# Shaping a nanobody against a Deinococci terminase

The starting design was a nanobody that sat with all three CDR loops against a largely helical face of a terminase from Deinococci.

Target sequence, possibly a single domain: MKELITTEQLQQGLKHYRRIARQDMLRAAETPHPDAFLKHAESRREVYALLGEHAEANDTQAVITRALELYRNLPFVTGTPEHEHPDIKGQENALENFFLLVGLDPKTRREARSKRVKLGDTP

Starting nanobody: EVQLQASGGGLVQAGGSLRLSCAASGRSLYVRNLAWFRQAPGKEREFVTAIKAIDGSTSYTDSVKGRFTISRDNAKNTVYLEMNSLKPEDTAVYYCATGSPRYSGRVGYESGYDYWGQGTQVTVSS

Backbone model:
Amino acid sequence: MKELITTEQLQQGLKHYRRIARQDMLRAAETPHPDAFLKHAESRREVYALLGEHAEANDTQAVITRALELYRNLPFVTGTPEHEHPDIKGQENALENFFLLVGLDPKTRREARSKRVKLGDTP
Amino acid sequence: EVQLQASGGGLVQAGGSLRLSCAASGRSLYVRNLAWFRQAPGKEREFVTAIKAIDGSTSYTDSVKGRFTISRDNAKNTVYLEMNSLKPEDTAVYYCATGSPRYSGRVGYESGYDYWGQGTQVTVSS
């Protein structure tokens, strides 16, 4: 098994991502689609907050396991315009950024993505 | 902005069952804490049940344990409250609420939630 970053290193990375999302929220009015941009950034911030909260009482592997569960269960949204489902896109983006932070094997990420149910198949 | 629409209330005899629904629009509830509160006439609004986003764990106020079940359907962006073995003291307006996962330590308090439904009336007759 590949050596994992510590929970402290994980928290530092999540803090960095949260800061970026907050800055995006603050500048959303300057973008072409402010409401969609804001929802995307807010959703990223909330995912990072959730993962940071989980890391307070759990090791890095447990946080990875939880993030994979969240990712597998996230509704899949195909090829939609920027302002359709920006919240779901933000949640997806945040989880994928977290996988990069922890060095998750790309095969594992792809397998988790392939199991997602398309939005609309469960209205 | 999130809009929450609670429904499914009504009049039921003691011992009966109801299922409340709360559908959200404007934002996905997926990574948010979800709760039901209730307010009986002349009383303060009180916590009934919640689901935490961080681990999916549920909590219930003592008077409803074993009778009420909270659940969520992420694809429908909806939270439910199944109420069984209803008693007259369950009579109240029931409110759904959602809150940021950062407030997972406060799911039993109104301060843990930033969006609220307008409520649905549940009346349990003797």

Residues are numbered sequentially along each chain, not by an antibody scheme. CDR1 covered a nonpolar patch formed by target Val47, Leu50, Leu70 and Leu74 and reached the acidic residues beside it. CDR2 lay against target Glu53 and Arg66, and CDR3 against Glu46 and Leu50. Every structure and binding effect described here was computed rather than measured.

Each design was made by swapping residues in the reference, the best design so far. Swapped residues always belong to the nanobody.

## The loops and the acidic rim

The first design combined Asp55→Leu + Ser100→Lys. Asp55 had only grazed target Arg66, and Ser100 target Glu46. Predicted binding was greatly reduced. No reliable pose emerged, and the faint original contacts did not explain the loss or show which swap caused it.

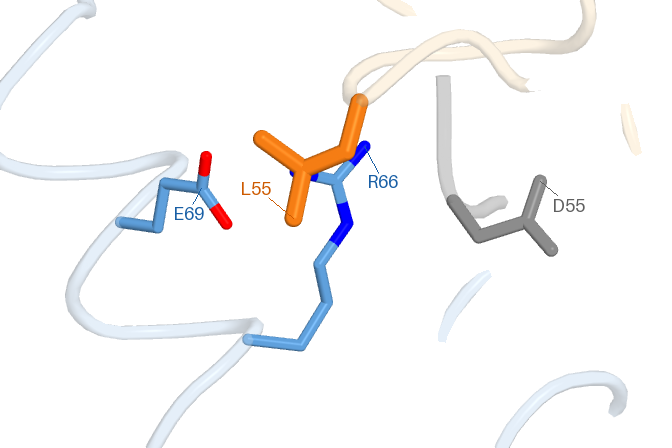
Asp55→Leu, overlaid on the reference pose near target Arg66 and Glu69, with the old side chain gray, the new one orange and target residues blue. The close-ups each come from a single predicted structure, whose polar contacts are dashed; only those that persist from model to model count as bonds in the text.

Arg32→Tyr replaced a CDR1 residue that formed a salt bridge with target Glu46. The calculation disfavored it. The nanobody could no longer be placed with confidence, plausibly because a neutral ring cannot replace a charge pair.

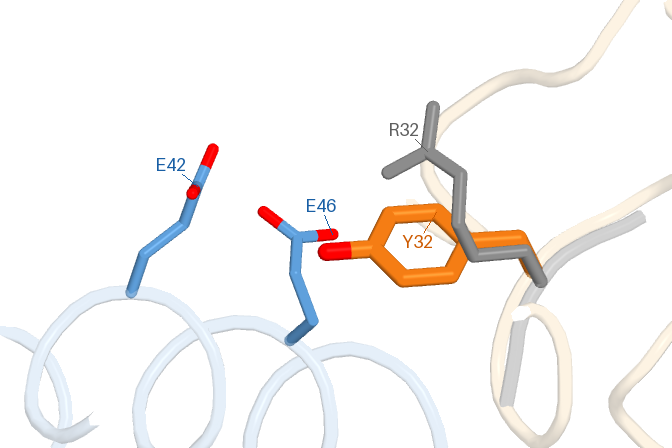
Arg32→Tyr beside target Glu42 and Glu46.

Arg27→Glu reversed the charge of a side chain that bridged target Glu42 and Glu46. The predicted effect was strongly negative. The pose became uncertain, probably because the swap put a carboxylate beside two others.

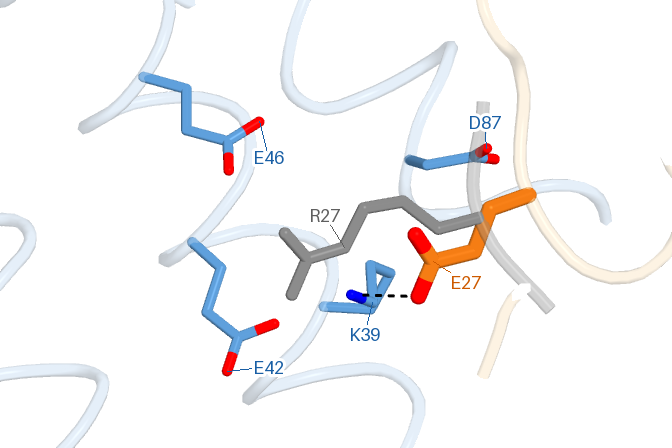
Arg27→Glu with target Lys39, Glu42, Glu46 and Asp87.

Val31→His altered a residue resting on target Val47 and Leu50. This design was heavily disfavored by the calculation. It gave no dependable pose; a larger, polar imidazole likely suited these nonpolar neighbors poorly.

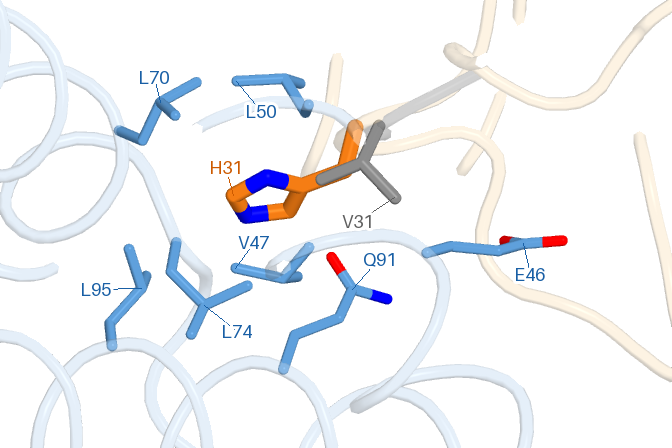
Val31→His among target Val47, Leu50, Leu70 and Leu74.

Ser28→Arg lengthened a residue that lay against target Asp87 and hydrogen-bonded to it through its own backbone. Predicted binding was reduced. No clear pose was found, suggesting that the nearby acid did not make up for arginine's bulk.

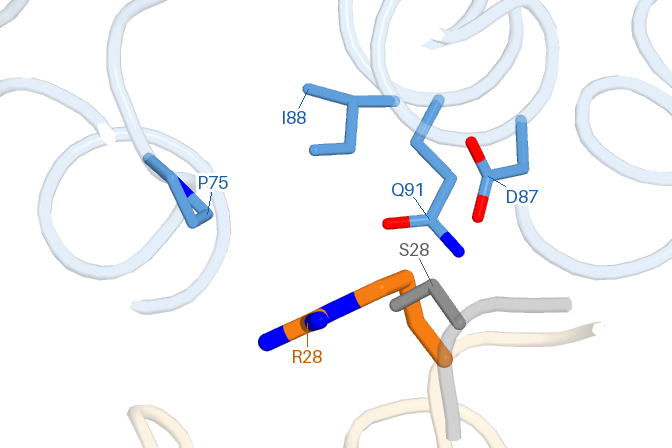
Ser28→Arg near target Asp87, Ile88 and Gln91.

In CDR3, Arg102→Val removed a positive charge lying close to target Arg45. Predicted binding was essentially unchanged, and the swap was not kept. Val102 touched target Ala49, while nanobody Tyr30 and Ser104 gained hydrogen bonds to target Gln91 and Glu53, respectively. Neither these contacts nor relief of the apparent repulsion gave a net benefit.

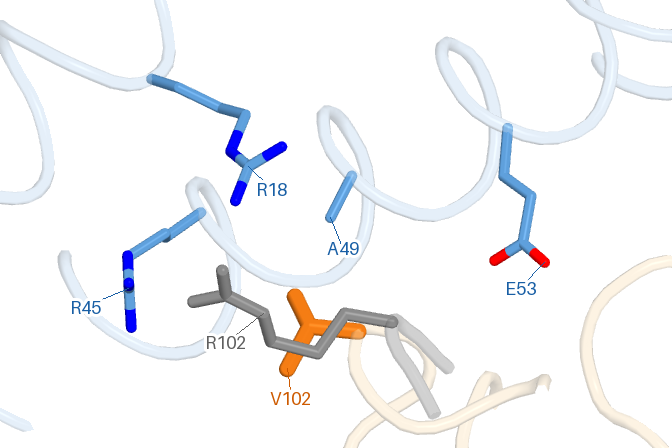
Arg102→Val with target Arg45, Ala49 and Glu53.

## The nonpolar patch and the Glu46–Glu53 helix

Tyr30→Lys replaced a ring that contacted target Leu70, Asn73 and Leu74 and hydrogen-bonded to the Leu70 backbone. Predicted binding was sharply reduced. No trustworthy pose remained, consistent with the cost of putting a charge against leucines.

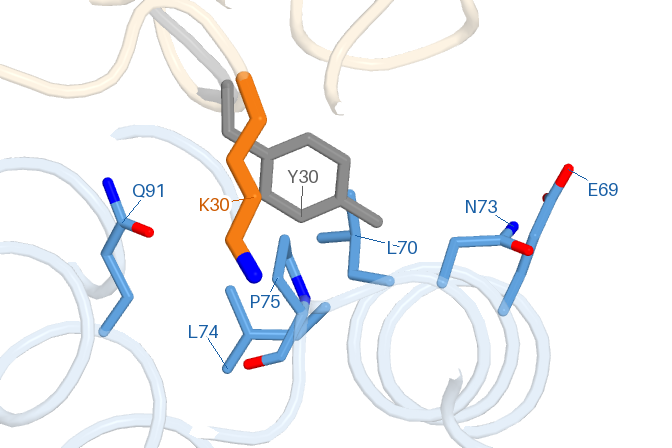
Tyr30→Lys, overlaid on the reference pose near target Leu70, Asn73 and Leu74.

Ile54→Met changed a CDR2 residue that leaned on target Glu53 and used its backbone to hydrogen-bond to Arg66. The predicted effect was neutral, so the starting design remained the reference. Methionine kept both contacts and also reached target His54, suggesting that either nonpolar shape could serve.

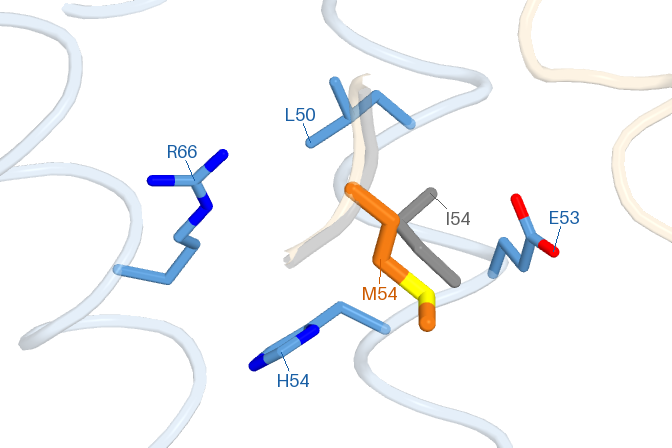
Ile54→Met beside target Leu50, Glu53, His54 and Arg66.

The next design paired Val31→Ile + Ser104→Arg. Val31 lay on target Val47 and Leu50, whereas Ser104 had no steady partner. Predicted binding was improved, and this design became the reference. Ile31 contacted target Val47, Leu70 and Gln91, Arg104 formed salt bridges with target Glu53 and Glu56, and the backbone of nanobody Tyr30 bonded to Gln91. Fuller packing and charge pairing may both have helped, but their shares could not be separated.

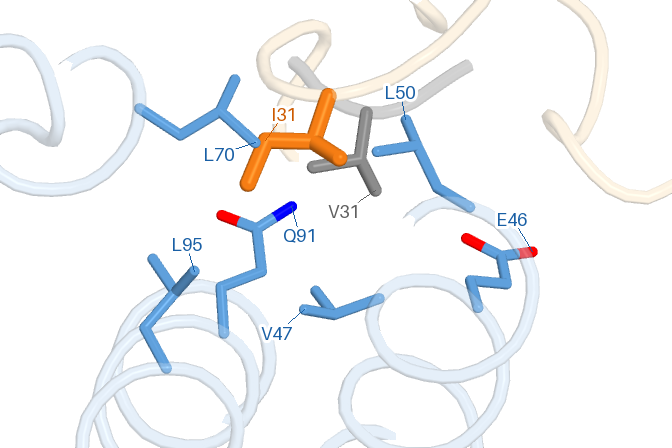
Val31→Ile among target Val47, Leu50, Leu70 and Gln91.

Arg32→Tyr was then repeated on this reference, where the arginine still paired with target Glu46. The calculation strongly disfavored it. Again the pose was unresolved, pointing to a role for this charge in both backgrounds.

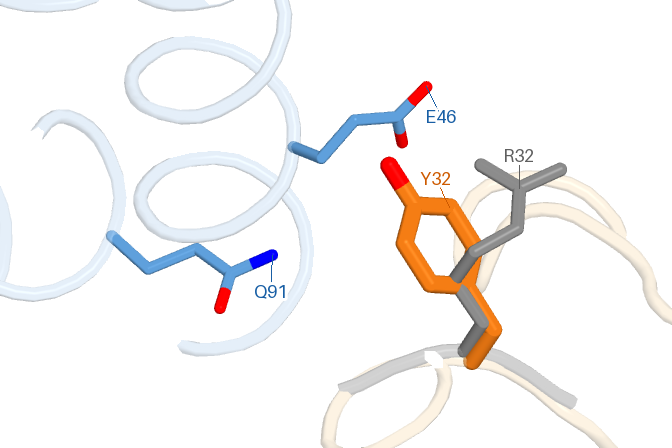
Arg32→Tyr with target Glu46 and Gln91.

Pro101→Trp enlarged a CDR3 residue that sat against target Glu46 and Leu50. The predicted effect was strongly positive, and the swap was carried forward. Trp101 hydrogen-bonded to Glu46 and spread over target Ala49, Leu50 and Glu53, so the indole probably succeeded by covering more helix while offering a polar NH.

The other loops adjusted too. Nanobody Ile54 gained contacts with target Leu50 and His54, and Tyr30 traded packing on target Asn73 for Gln91. Arg27 lost its salt bridge to target Glu42, and Ser28 its bond to target Asp87.

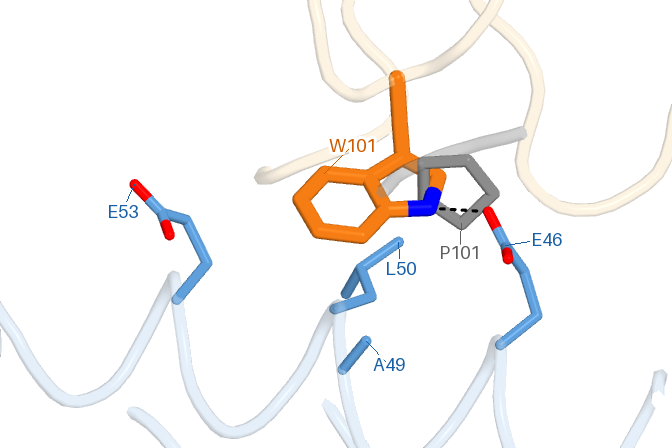
Pro101→Trp against target Glu46, Ala49, Leu50 and Glu53.

Ala53→Tyr + Trp101→Tyr altered both that indole, with its bond to target Glu46, and an alanine whose backbone bonded to target Arg66. Predicted binding was greatly reduced. Tyr53 kept the backbone bond and touched target Leu50, while Tyr101 covered the same residues as tryptophan but bonded to Glu53 instead. Despite some new CDR1 contacts, nanobody Ile31 lost target Leu50, and Ile54 lost target His54. Crowding around Leu50 was one possible cause, though neither swap could be blamed alone.

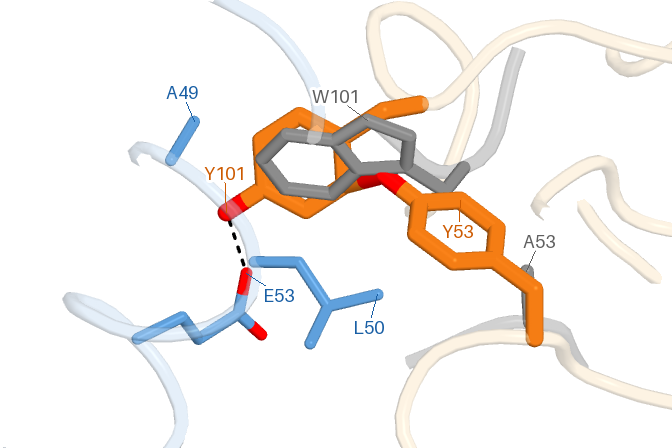
Ala53→Tyr + Trp101→Tyr near target Ala49, Leu50 and Glu53, with the reference nanobody overlaid on the new pose.

Ile31→Gly removed a side chain that now rested on target Leu50. The design was strongly disfavored by the calculation. Glycine scarcely reached Leu50, probably leaving a cavity and loosening the loop. New contacts between nanobody Lys76 and target Thr122 did not compensate.

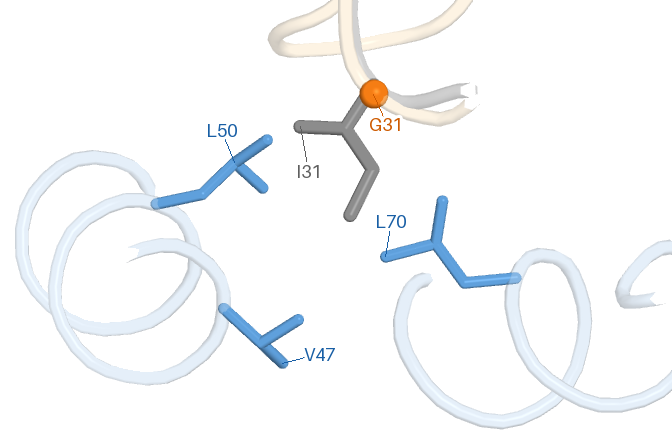
Ile31→Gly with target Val47, Leu50 and Leu70.

Tyr30→Leu exchanged a ring that touched target Leu70, Leu74 and Gln91 and still bonded to the Leu70 backbone. The calculation favored this design, which became the reference. Leucine gave up that bond but kept the packing and added target Asn73. Nanobody Ser28 bonded to target Asp87 and Gln91, and Ile31 regained target Val47. Unlike lysine, leucine preserved the site's nonpolar character, and its compact shape may have let CDR1 settle closer.

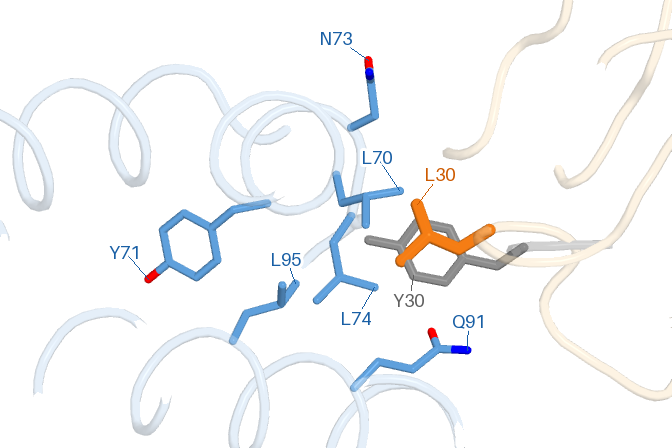
Tyr30→Leu among target Leu70, Asn73, Leu74 and Gln91.

## The flanks of the nonpolar patch

In Gly26→Gln + Trp101→Leu, the glycine had only brushed target Lys39, whereas the tryptophan had spanned target Glu46 to Glu53. The predicted effect was negative. Gln26 made only glancing contacts, and Leu101 retained just target Leu50. Nanobody Ile31 lost target Leu70, and Arg102 lost a salt bridge it had by then formed with target Glu46. Reduced helix coverage was the likelier cause, although the swaps were not tested separately.

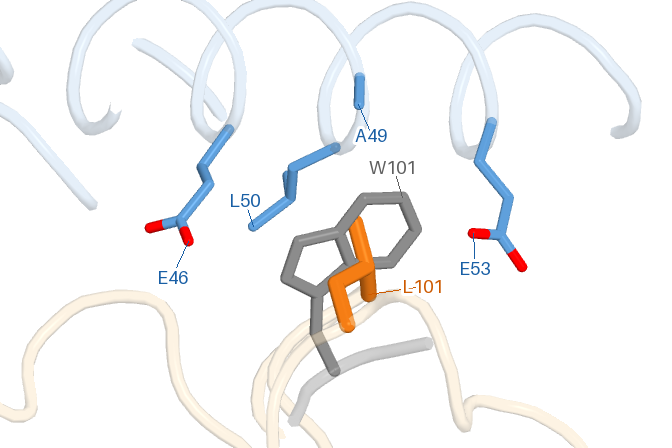
Trp101→Leu beside target Glu46, Ala49, Leu50 and Glu53.

Ser28→Ala deleted the hydroxyl of a residue that bonded to target Gln91 through its side chain and Asp87 through its backbone. Predicted binding was sharply reduced. Both bonds disappeared, and nanobody Leu30, Ile31 and Ile54 also lost contacts. Together with the arginine result, this suggested that a small hydrogen-bonding residue helped position the loop.

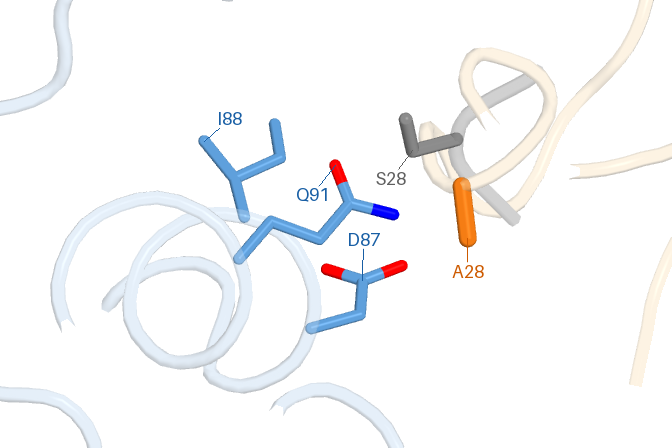
Ser28→Ala near target Asp87, Ile88 and Gln91.

Ile54→Arg replaced a residue nestled against target Leu50, Glu53 and His54, its backbone bonded to His54 and Arg66. The calculation disfavored the swap. Arginine formed a salt bridge with Glu53 and kept the Arg66 bond, but lost Leu50 and His54. The charge pair apparently was worth less than the nonpolar fit.

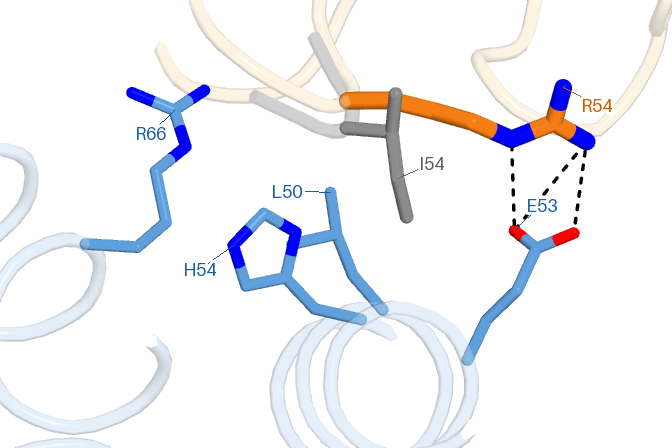
Ile54→Arg with target Leu50, Glu53, His54 and Arg66.

## The whole interface

The best design carried Tyr30→Leu + Val31→Ile + Pro101→Trp + Ser104→Arg. Its pose was modelled with confidence, and its predicted binding was greatly improved over the start. Beyond the loops, framework residues Asn74, Ala75 and Lys76 engaged target Asn73 and the segment from Val117 to Thr122.

Final nanobody: EVQLQASGGGLVQAGGSLRLSCAASGRSLLIRNLAWFRQAPGKEREFVTAIKAIDGSTSYTDSVKGRFTISRDNAKNTVYLEMNSLKPEDTAVYYCATGSWRYRGRVGYESGYDYWGQGTQVTVSS

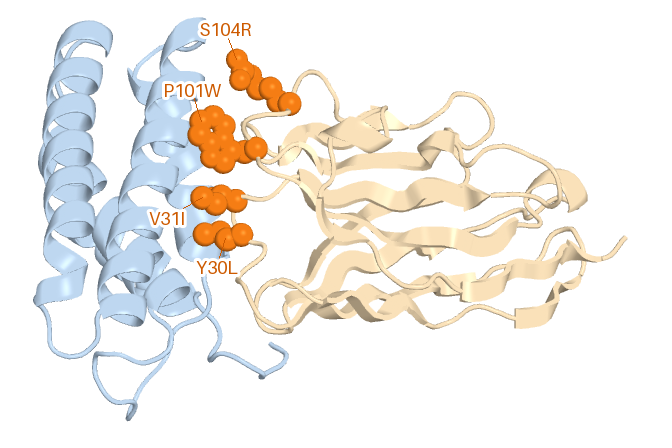
The final complex, with the target pale blue, the nanobody pale orange and side chains that differ from the start as orange spheres.

Against this target, the predictions favored a nonpolar center with well-placed polar contacts around it. Medium-sized aliphatic side chains at nanobody positions 30 and 31 suited the leucine-rich patch, and position 54 accepted isoleucine or, in the starting background, methionine. Tryptophan at 101 covered the helix while bonding to target Glu46, and serine at 28 linked CDR1 to target Asp87 and Gln91.

The predictions also favored positive charge facing the acidic rim. Arg27 and Arg32 resisted the replacements tried, although neither was among the final design's main contacts, where Arg102 and Arg104 supplied the salt bridges. They argued against an acid at 27, tyrosine at 32, arginine or alanine at 28, histidine or glycine at 31, and positive charge at 30 or 54, even where a new salt bridge was within reach.